Reading a bacterial MoaD surface through an antibody interface

An isoleucine near the end of the target chain is the residue to watch at this site. It lies in a loop beside a proline and an alanine, an apolar patch that several heavy-chain residues gather around, while acidic and basic side chains sit elsewhere on the same surface. What should an antibody place against such a mixture? The target is MoaD, the small subunit of bacterial molybdopterin synthase, and the binder is an antibody Fv with a heavy and a light chain. Every structure here is a model, and every gain, loss or tie in binding is a computed estimate, not a laboratory measurement.

Target sequence: MATVIIPTPLRKFTNNTAKLEVKAENIQQTVDELTLNFPDLKKHLLDEKGQIRSFVNIFVGNDDIRDLQQEQTSVKTDTVISIVPAIAGGYA
Starting design: VH: DVKLVESGGGLVKLGGSLKLSCAASGFDFRFSSMSWVRQTPEKRLELVAVIDPTSRKIYYPDTVKGRFTISRDNAQNTLYLQMSSLKSEDTALYYCARLEQGFDIYIDYWGQGTTLTVSS VL: DVVMTQTPLSLPVSLGDQASISCRSSQSLLNEEGDNALHWYLQKPGQSPKLLIYKASDRASGVPDRFSGSGSGTDFTLKISRVEAEDLGVYFCSQGLKLPITFGGGTKLEIK

The two are predicted to dock like this:
Amino acid sequence: MATVIIPTPLRKFTNNTAKLEVKAENIQQTVDELTLNFPDLKKHLLDEKGQIRSFVNIFVGNDDIRDLQQEQTSVKTDTVISIVPAIAGGYA
Amino acid sequence: DVKLVESGGGLVKLGGSLKLSCAASGFDFRFSSMSWVRQTPEKRLELVAVIDPTSRKIYYPDTVKGRFTISRDNAQNTLYLQMSSLKSEDTALYYCARLEQGFDIYIDYWGQGTTLTVSS
Amino acid sequence: DVVMTQTPLSLPVSLGDQASISCRSSQSLLNEEGDNALHWYLQKPGQSPKLLIYKASDRASGVPDRFSGSGSGTDFTLKISRVEAEDLGVYFCSQGLKLPITFGGGTKLEIK
Repeated sequence: MATVIIPTPLRKFTNNTAKLEVKAENIQQTVDELTLNFPDLKKHLLDEKGQIRSFVNIFVGNDDIRDLQQEQTSVKTDTVISIVPAIAGGYA
Repeated sequence: DVKLVESGGGLVKLGGSLKLSCAASGFDFRFSSMSWVRQTPEKRLELVAVIDPTSRKIYYPDTVKGRFTISRDNAQNTLYLQMSSLKSEDTALYYCARLEQGFDIYIDYWGQGTTLTVSS
Repeated sequence: DVVMTQTPLSLPVSLGDQASISCRSSQSLLNEEGDNALHWYLQKPGQSPKLLIYKASDRASGVPDRFSGSGSGTDFTLKISRVEAEDLGVYFCSQGLKLPITFGGGTKLEIK
């Protein structure tokens, strides 16, 4: 079971739970499992096309999945996944 | 306890450069969006820059774009502001600030600030 | 940029009075969640600003219940039911819906 760390603003959508366990083998399956188990979380993680929203960062350990294989980034039983809000809007 | 400690302020001539630092502790800096906010001598508050945890999303208002660079070292828990081509209107008290965000953004912790004075 | 307008600029009070501060935005601050992205900060004399109220009406940790925020869309109010000496300082409203984050000009709460 991998561990998912839920950011404080989203915990109201996970029954006030900060840490969740998932059986997923990659980040896509992790997001699928989270949104299946917590439907109200879906609009906060995914856009209308089902893609991870641009204002959501996902880390595997210390690494942003954008520097890895994105949604196909592997997840193992000792993996810690952190969901972290990003800045919405403007670009540098 | 959350601590944000700014340093590097001082007196700088018009057109000069200065780099501010902010040492962060008491929270996981790697996962926080951070900002610099300044308070002018008239006490007006203005956003200077925002950087997300990954440094992939950075924002500058037009007043500083091209002159200022926000950066972070997550291994050292340090936020930076490199300022160049300084103008008299850049004279202000500069705060390091931690952002809390979801569908909107607010500052949940402010440092004590470091003063920049730009002189002719 | 979203323009934030505070009134009054100065608010002299006696201790124990009720105080009311108005903040207006140039556009609606309702976000996709139905929350108002309107936040209040208090800067006490000689100190940095501190978060007081977020999302128009939610008190930050450690903020007494004599502080209340209300309003929606473009018109917002901060009320202090019984002003105490520790409440004196400058109050700023701020919008966090769009970058750049913008601030009102401040309201100085001071003794008559």

Numbering runs sequentially along each chain. The isoleucine is target I87. In the starting model heavy V50, D52, K57 and Q101 all touch it, heavy R56 pairs with target D64 and D67, and heavy F103 lies on target H44 and F55. Each variant below is built on the incumbent, the best design so far.

Begin with heavy F31, which packs on target F59 and V84, heavy T54, which touches F59 and D64, and heavy V50, which rests on I87. Does the heavy F31Y + V50Y + T54D variant lose affinity for the target?
Prediction: Yes, modelled affinity is lost, and the incumbent stays. The model gives no dependable placement for the new side chains. One likely factor is that T54D sets a negative charge near the target's own acid, D64, but the three replacements cannot be separated.

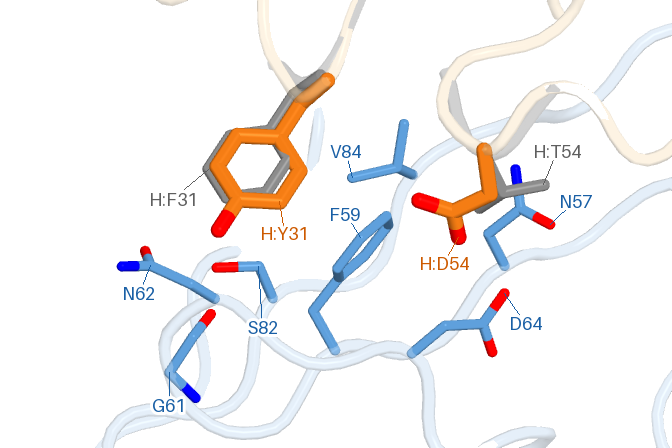
Heavy F31Y and T54D laid onto the earlier design's pose, near target F59, D64 and V84, with old side chains gray, new ones orange and target residues blue. Each close-up shows one of several predicted models, with close polar atoms joined by dashes; a bond that most other predictions lack is treated as absent in the text.

Now two lighter contacts: heavy I58 grazes target Y91, and light L99 grazes I87. If heavy I58V + light L99Q were the only difference from the incumbent, would binding remain the same?
Prediction: No, it would decrease, so the incumbent is kept. Neither new residue has a trustworthy pose. Light L99Q puts a polar group near an apolar isoleucine, which may contribute, though the pair was only judged together.

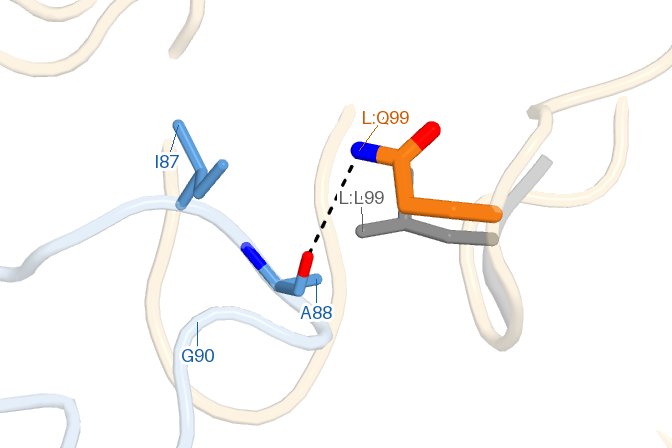
Light L99Q near target I87, A88 and G90.

Heavy E100 packs on target P9, and heavy F103 lies against H44 and F55. If you tried heavy E100M + F103V in the binder, what outcome for binding would you anticipate?
Prediction: A decline in expected binding; the incumbent is unchanged. The new contacts are unresolved. Valine is smaller than phenylalanine and has no aromatic ring to set against H44 and F55, a plausible part of the loss.

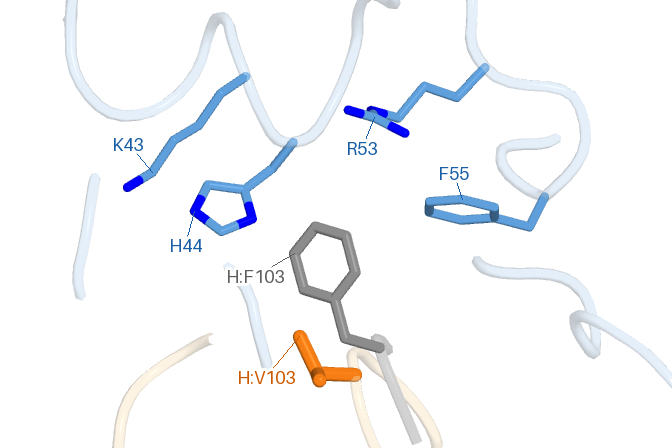
Heavy F103V near target H44 and F55.

Heavy D52 touches I87. Is the effect of heavy D52N on affinity positive, negative, or null?
Prediction: Negative, by the computed ranking, and the aspartate remains. This replacement stands alone, so the loss belongs to it. Asparagine is nearly the same size but lacks the charge. The contact with I87 does not show why that charge would matter, and the new pose is unreliable, so the cause stays open.

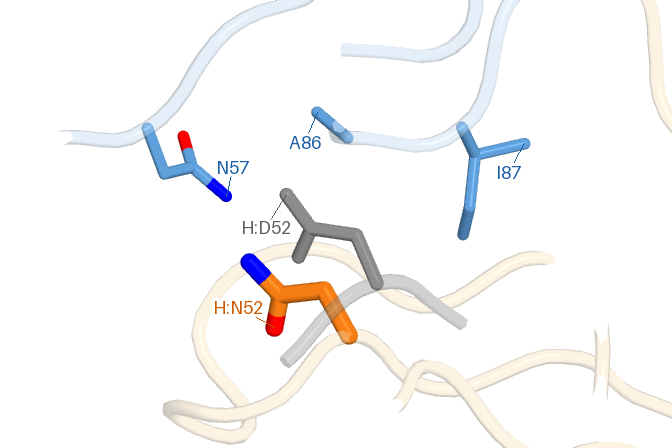
Heavy D52N near target N57, A86 and I87.

Heavy R56 forms salt bridges with target D64 and D67 and also packs on R66. Does the heavy R56G variant lose affinity for the target?
Prediction: Yes, predicted affinity is lost, and the arginine stays in the incumbent. Glycine has no side chain, so it cannot offer the positive charge that the two acids were paired with. That is the likeliest reason, even though the variant's own pose is uncertain.

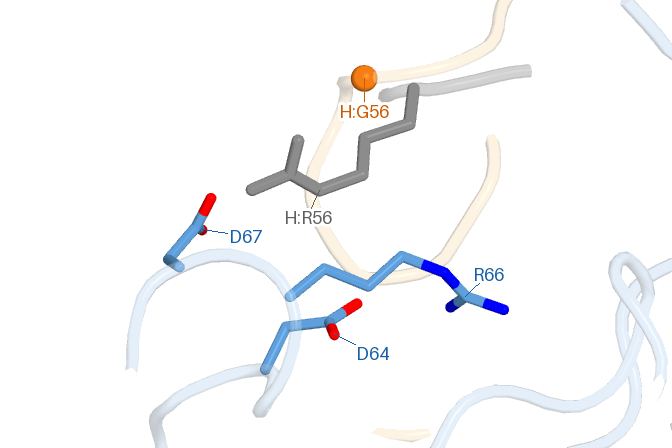
Heavy R56G near target D64, R66 and D67.

Return to heavy T54, between target F59 and D64, this time by itself. If heavy T54L were the only difference from the incumbent, would binding remain the same?
Prediction: No, it would decrease in the model, and threonine is retained. Leucine is larger and has no hydroxyl, so it probably suits a spot shared by an aromatic ring and an acid less well. No settled contacts are available to confirm this.

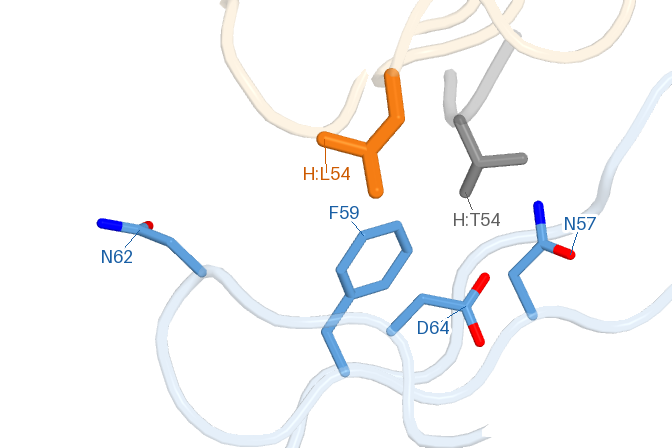
Heavy T54L near target N57, F59, N62 and D64.

Heavy R30 hydrogen-bonds to target N62, F31 packs on F59 and V84, and E100 packs on P9. If you tried heavy R30H + F31L + E100P in the binder, what outcome for binding would you anticipate?
Prediction: A decline, as modelled, with the incumbent still in place. None of the three new residues is placed with confidence. Losing the aromatic ring at 31, which faced F59, may be part of it, but the variant does not say which replacement costs most.

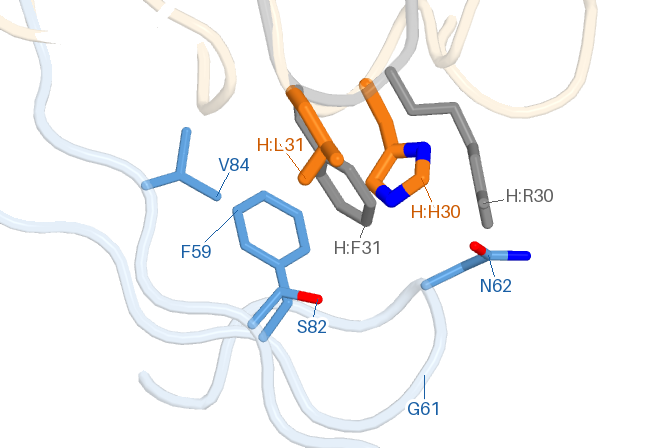
Heavy R30H and F31L near target F59, N62, S82 and V84.

Heavy E100 on P9 comes up again, paired with light L99, which grazes I87. Is the effect of heavy E100V + light L99N on affinity positive, negative, or null?
Prediction: Negative, on the computed estimate, so nothing is carried forward. The new poses are too uncertain to read. Asparagine, like glutamine before it, brings polarity toward an apolar neighbor, a possible cause that this pairing cannot isolate.

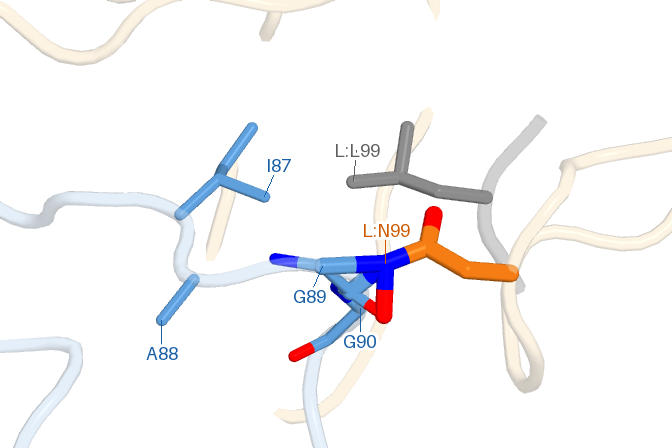
Light L99N near target I87, A88, G89 and G90.

Light E33 hydrogen-bonds to target H44 and packs on it. Does the light E33Y variant lose affinity for the target?
Prediction: No, predicted affinity is preserved, roughly level with the incumbent, which is kept. Light Y33 still packs on H44 but no longer hydrogen-bonds to it, while heavy F103 gains contact with target L10. An aromatic ring against histidine probably makes up for the lost polar contact.

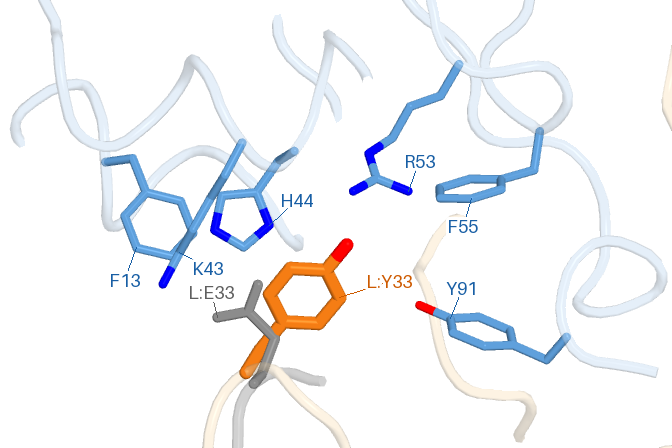
Light E33Y near target H44, F13 and F55.

Heavy K57 hydrogen-bonds to target S54, through both its side chain and its backbone, and packs on I87. Heavy T54 touches F59 and D64, and F103 covers H44 and F55. If heavy T54M + K57L + F103E were the only difference from the incumbent, would binding remain the same?
Prediction: No, it would decrease by the model's estimate, and the incumbent holds. New contacts cannot be assigned. Leucine cannot hydrogen-bond to S54 through its side chain, and glutamate lacks the ring of F103. Either could contribute, and the blame is shared.

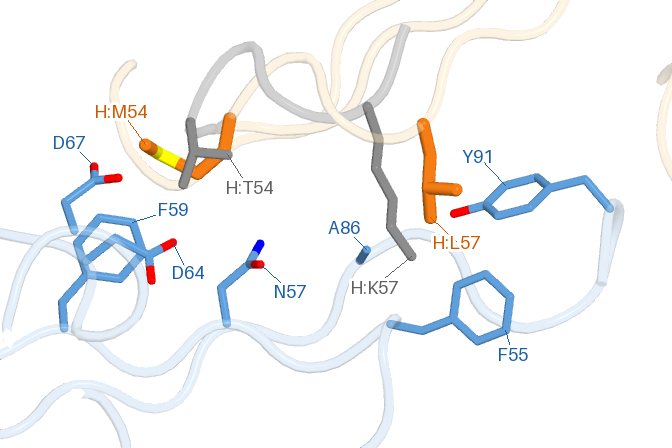
Heavy T54M and K57L near target F55, F59, D64 and A86.

Heavy S33 only skims target P85 and I87. If you tried heavy S33R in the binder, what outcome for binding would you anticipate?
Prediction: Essentially no change in computed binding, and the incumbent keeps its serine. Arginine now packs on P85, A86 and I87, and heavy P53 and F103 pick up contacts of their own. Yet heavy E100 lets go of P9, and Q101 loses A86. The gains and losses probably offset each other.

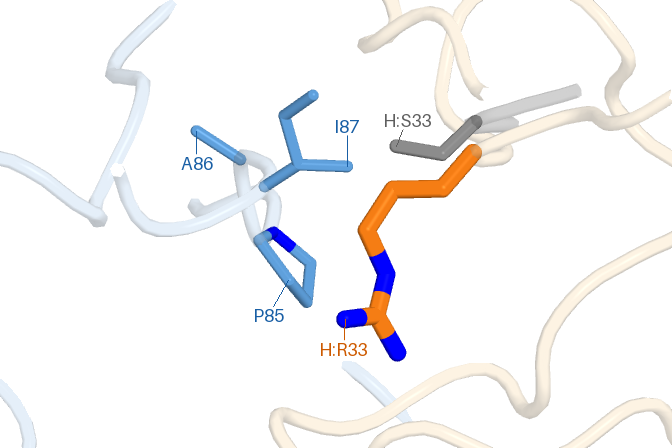
Heavy S33R near target P85, A86 and I87.

The same serine appears with light E33, the partner of target H44. Is the effect of heavy S33N + light E33K on affinity positive, negative, or null?
Prediction: Negative, in the modelled ranking, and both original residues remain. No firm pose emerges. Light E33K exchanges a negative charge for a positive one in a region that includes the target's basic K12, so repulsion is a reasonable suspicion, but heavy S33N cannot be excluded.

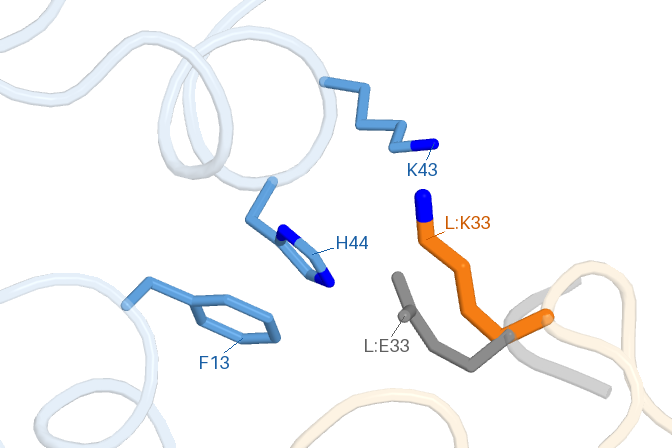
Light E33K near target F13, K43 and H44.

Heavy I58, which grazes Y91, now changes on its own. Does the heavy I58L variant lose affinity for the target?
Prediction: No, expected affinity is preserved, about equal to the incumbent, which stays. Heavy L58 lightly meets Y91 and A92, while heavy D52 loses its contact with I87. Leucine and isoleucine are alike in size and greasiness, which fits the small effect.

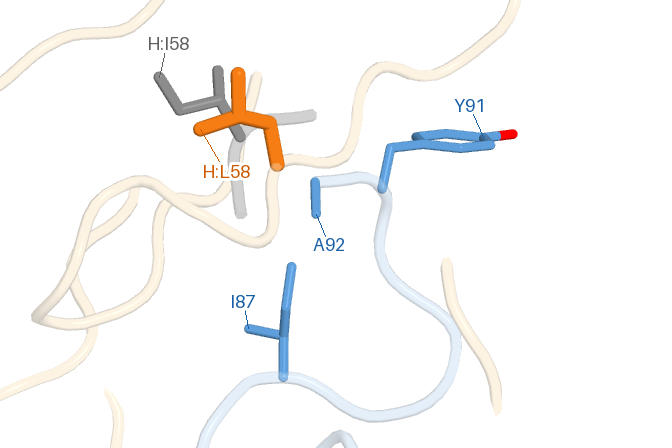
Heavy I58L near target I87, Y91 and A92.

Heavy K57 still holds S54 and I87, while heavy G102, with no side chain, only skims target F55. If heavy K57R + G102Y were the only difference from the incumbent, would binding remain the same?
Prediction: No, it would increase, a plain computed gain, and this variant becomes the incumbent. Heavy R57 hydrogen-bonds to S54 and to the backbone of I87, and packs on F55. Heavy Y102 covers P9, L10, H44, F55 and P85 and hydrogen-bonds to the backbone of H44, while light E33 loses H44. Tyrosine's aromatic surface likely suits this mostly apolar group, but the two replacements share the credit.

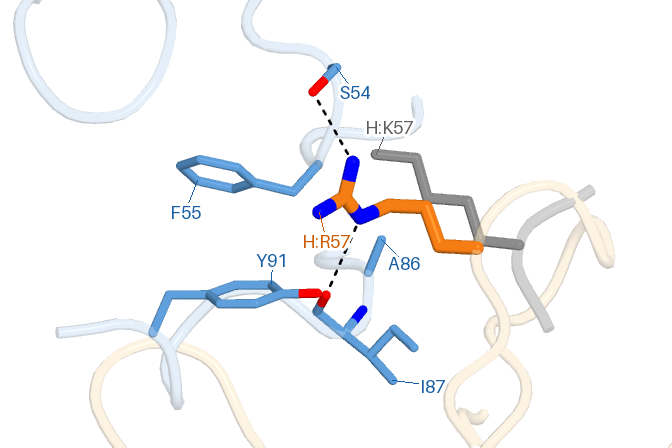
Heavy K57R near target S54, F55, A86 and I87.

In this new incumbent, heavy Q101 hydrogen-bonds to the backbone of target A86 and packs on I87. If you tried heavy Q101V in the binder, what outcome for binding would you anticipate?
Prediction: An improvement, and a large one by the model's estimate, so valine is carried forward. Heavy V101 packs on P85 and I87, and heavy Y102 gains a hydrogen bond to H44, though D52 lets go of I87. A small apolar side chain probably matches this apolar patch better than a polar one, even at the cost of a hydrogen bond.

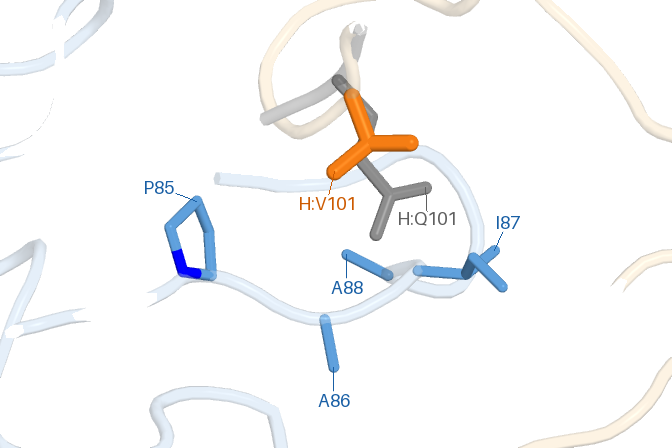
Heavy Q101V near target P85, A86, I87 and A88.

Heavy V101 now sits on P85 and I87, and heavy R56 keeps its salt bridges with D64 and D67, with the like-charged R66 close by. Is the effect of heavy R56W + V101W on affinity positive, negative, or null?
Prediction: Negative, and strongly so in the computed ranking; the incumbent is untouched. Neither tryptophan has a reliable pose. The variant gives up a positive charge facing two acids and puts a much larger side chain where valine fitted. Both probably hurt, in unknown shares.

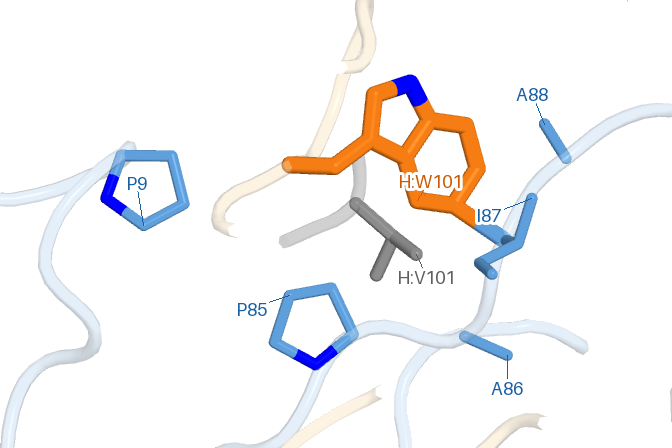
Heavy V101W near target P9, P85, A86 and I87.

Heavy S33 still skims P85 and I87, while heavy D104 and light N31 have no steady contact with the target. Does the heavy S33D + D104Q + light N31D variant lose affinity for the target?
Prediction: No, it gains modelled affinity, a plain step up, and it becomes the incumbent. Heavy D33 hydrogen-bonds to the backbone of I87. Elsewhere, heavy D52 gains a hydrogen bond to N57, and R57 packs on A86. The new polar contact at 33 is the likeliest reason, but the other two replacements, still without steady contacts, came along and cannot be ruled out.

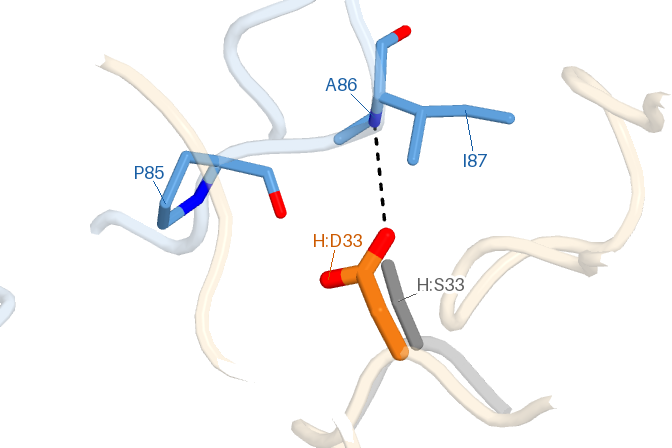
Heavy S33D near target P85, A86 and I87.

That last variant is the overall best, predicted to bind far better than the starting design. It carries heavy S33D, K57R, Q101V, G102Y and D104Q, and light N31D.

Final design: VH: DVKLVESGGGLVKLGGSLKLSCAASGFDFRFSDMSWVRQTPEKRLELVAVIDPTSRRIYYPDTVKGRFTISRDNAQNTLYLQMSSLKSEDTALYYCARLEVYFQIYIDYWGQGTTLTVSS VL: DVVMTQTPLSLPVSLGDQASISCRSSQSLLDEEGDNALHWYLQKPGQSPKLLIYKASDRASGVPDRFSGSGSGTDFTLKISRVEAEDLGVYFCSQGLKLPITFGGGTKLEIK

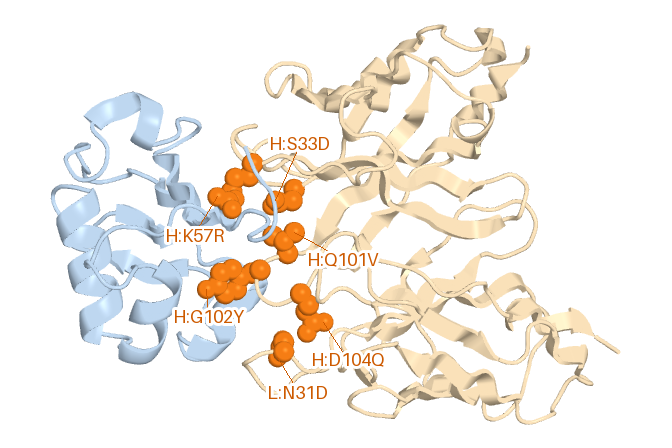
The whole final complex, with the target pale blue, the binder pale orange, and the side chains that differ from the start shown as orange spheres.

What does this target want, then? Around P85, A86 and I87, the predictions favor a small apolar side chain at heavy 101. Valine in place of glutamine is the clearest single gain, and tryptophan there belongs to a strongly unfavorable pair. Beside it, they favor tyrosine at heavy 102, spread over P9, L10, H44, F55 and P85, and arginine at heavy 57, reaching S54 and the I87 backbone, though those two arrived together.

Facing D64 and D67, they favor keeping the positive charge of heavy R56, since removing its side chain alone costs predicted affinity. At heavy 54 they favor the small threonine: leucine alone is worse, and aspartate and methionine appear only in losing combinations. Heavy D52 is also best kept, although its contacts explain that poorly.

Some lessons are softer. Aspartate at heavy 33 looks useful for reaching the I87 backbone, while arginine there is neutral. Phenylalanine at heavy 31 and 103 seems worth keeping, but every replacement tried there came with others, as did those at heavy 100 and light 99. Heavy 58 accepts leucine. Light 33 accepts tyrosine, and its glutamate pairs with K12 in the final model, so a lysine there looks unwise. In short, the predictions favor apolar and aromatic cover near I87 and H44, positive charge toward the acids, and no oversized or wrongly charged side chains in between.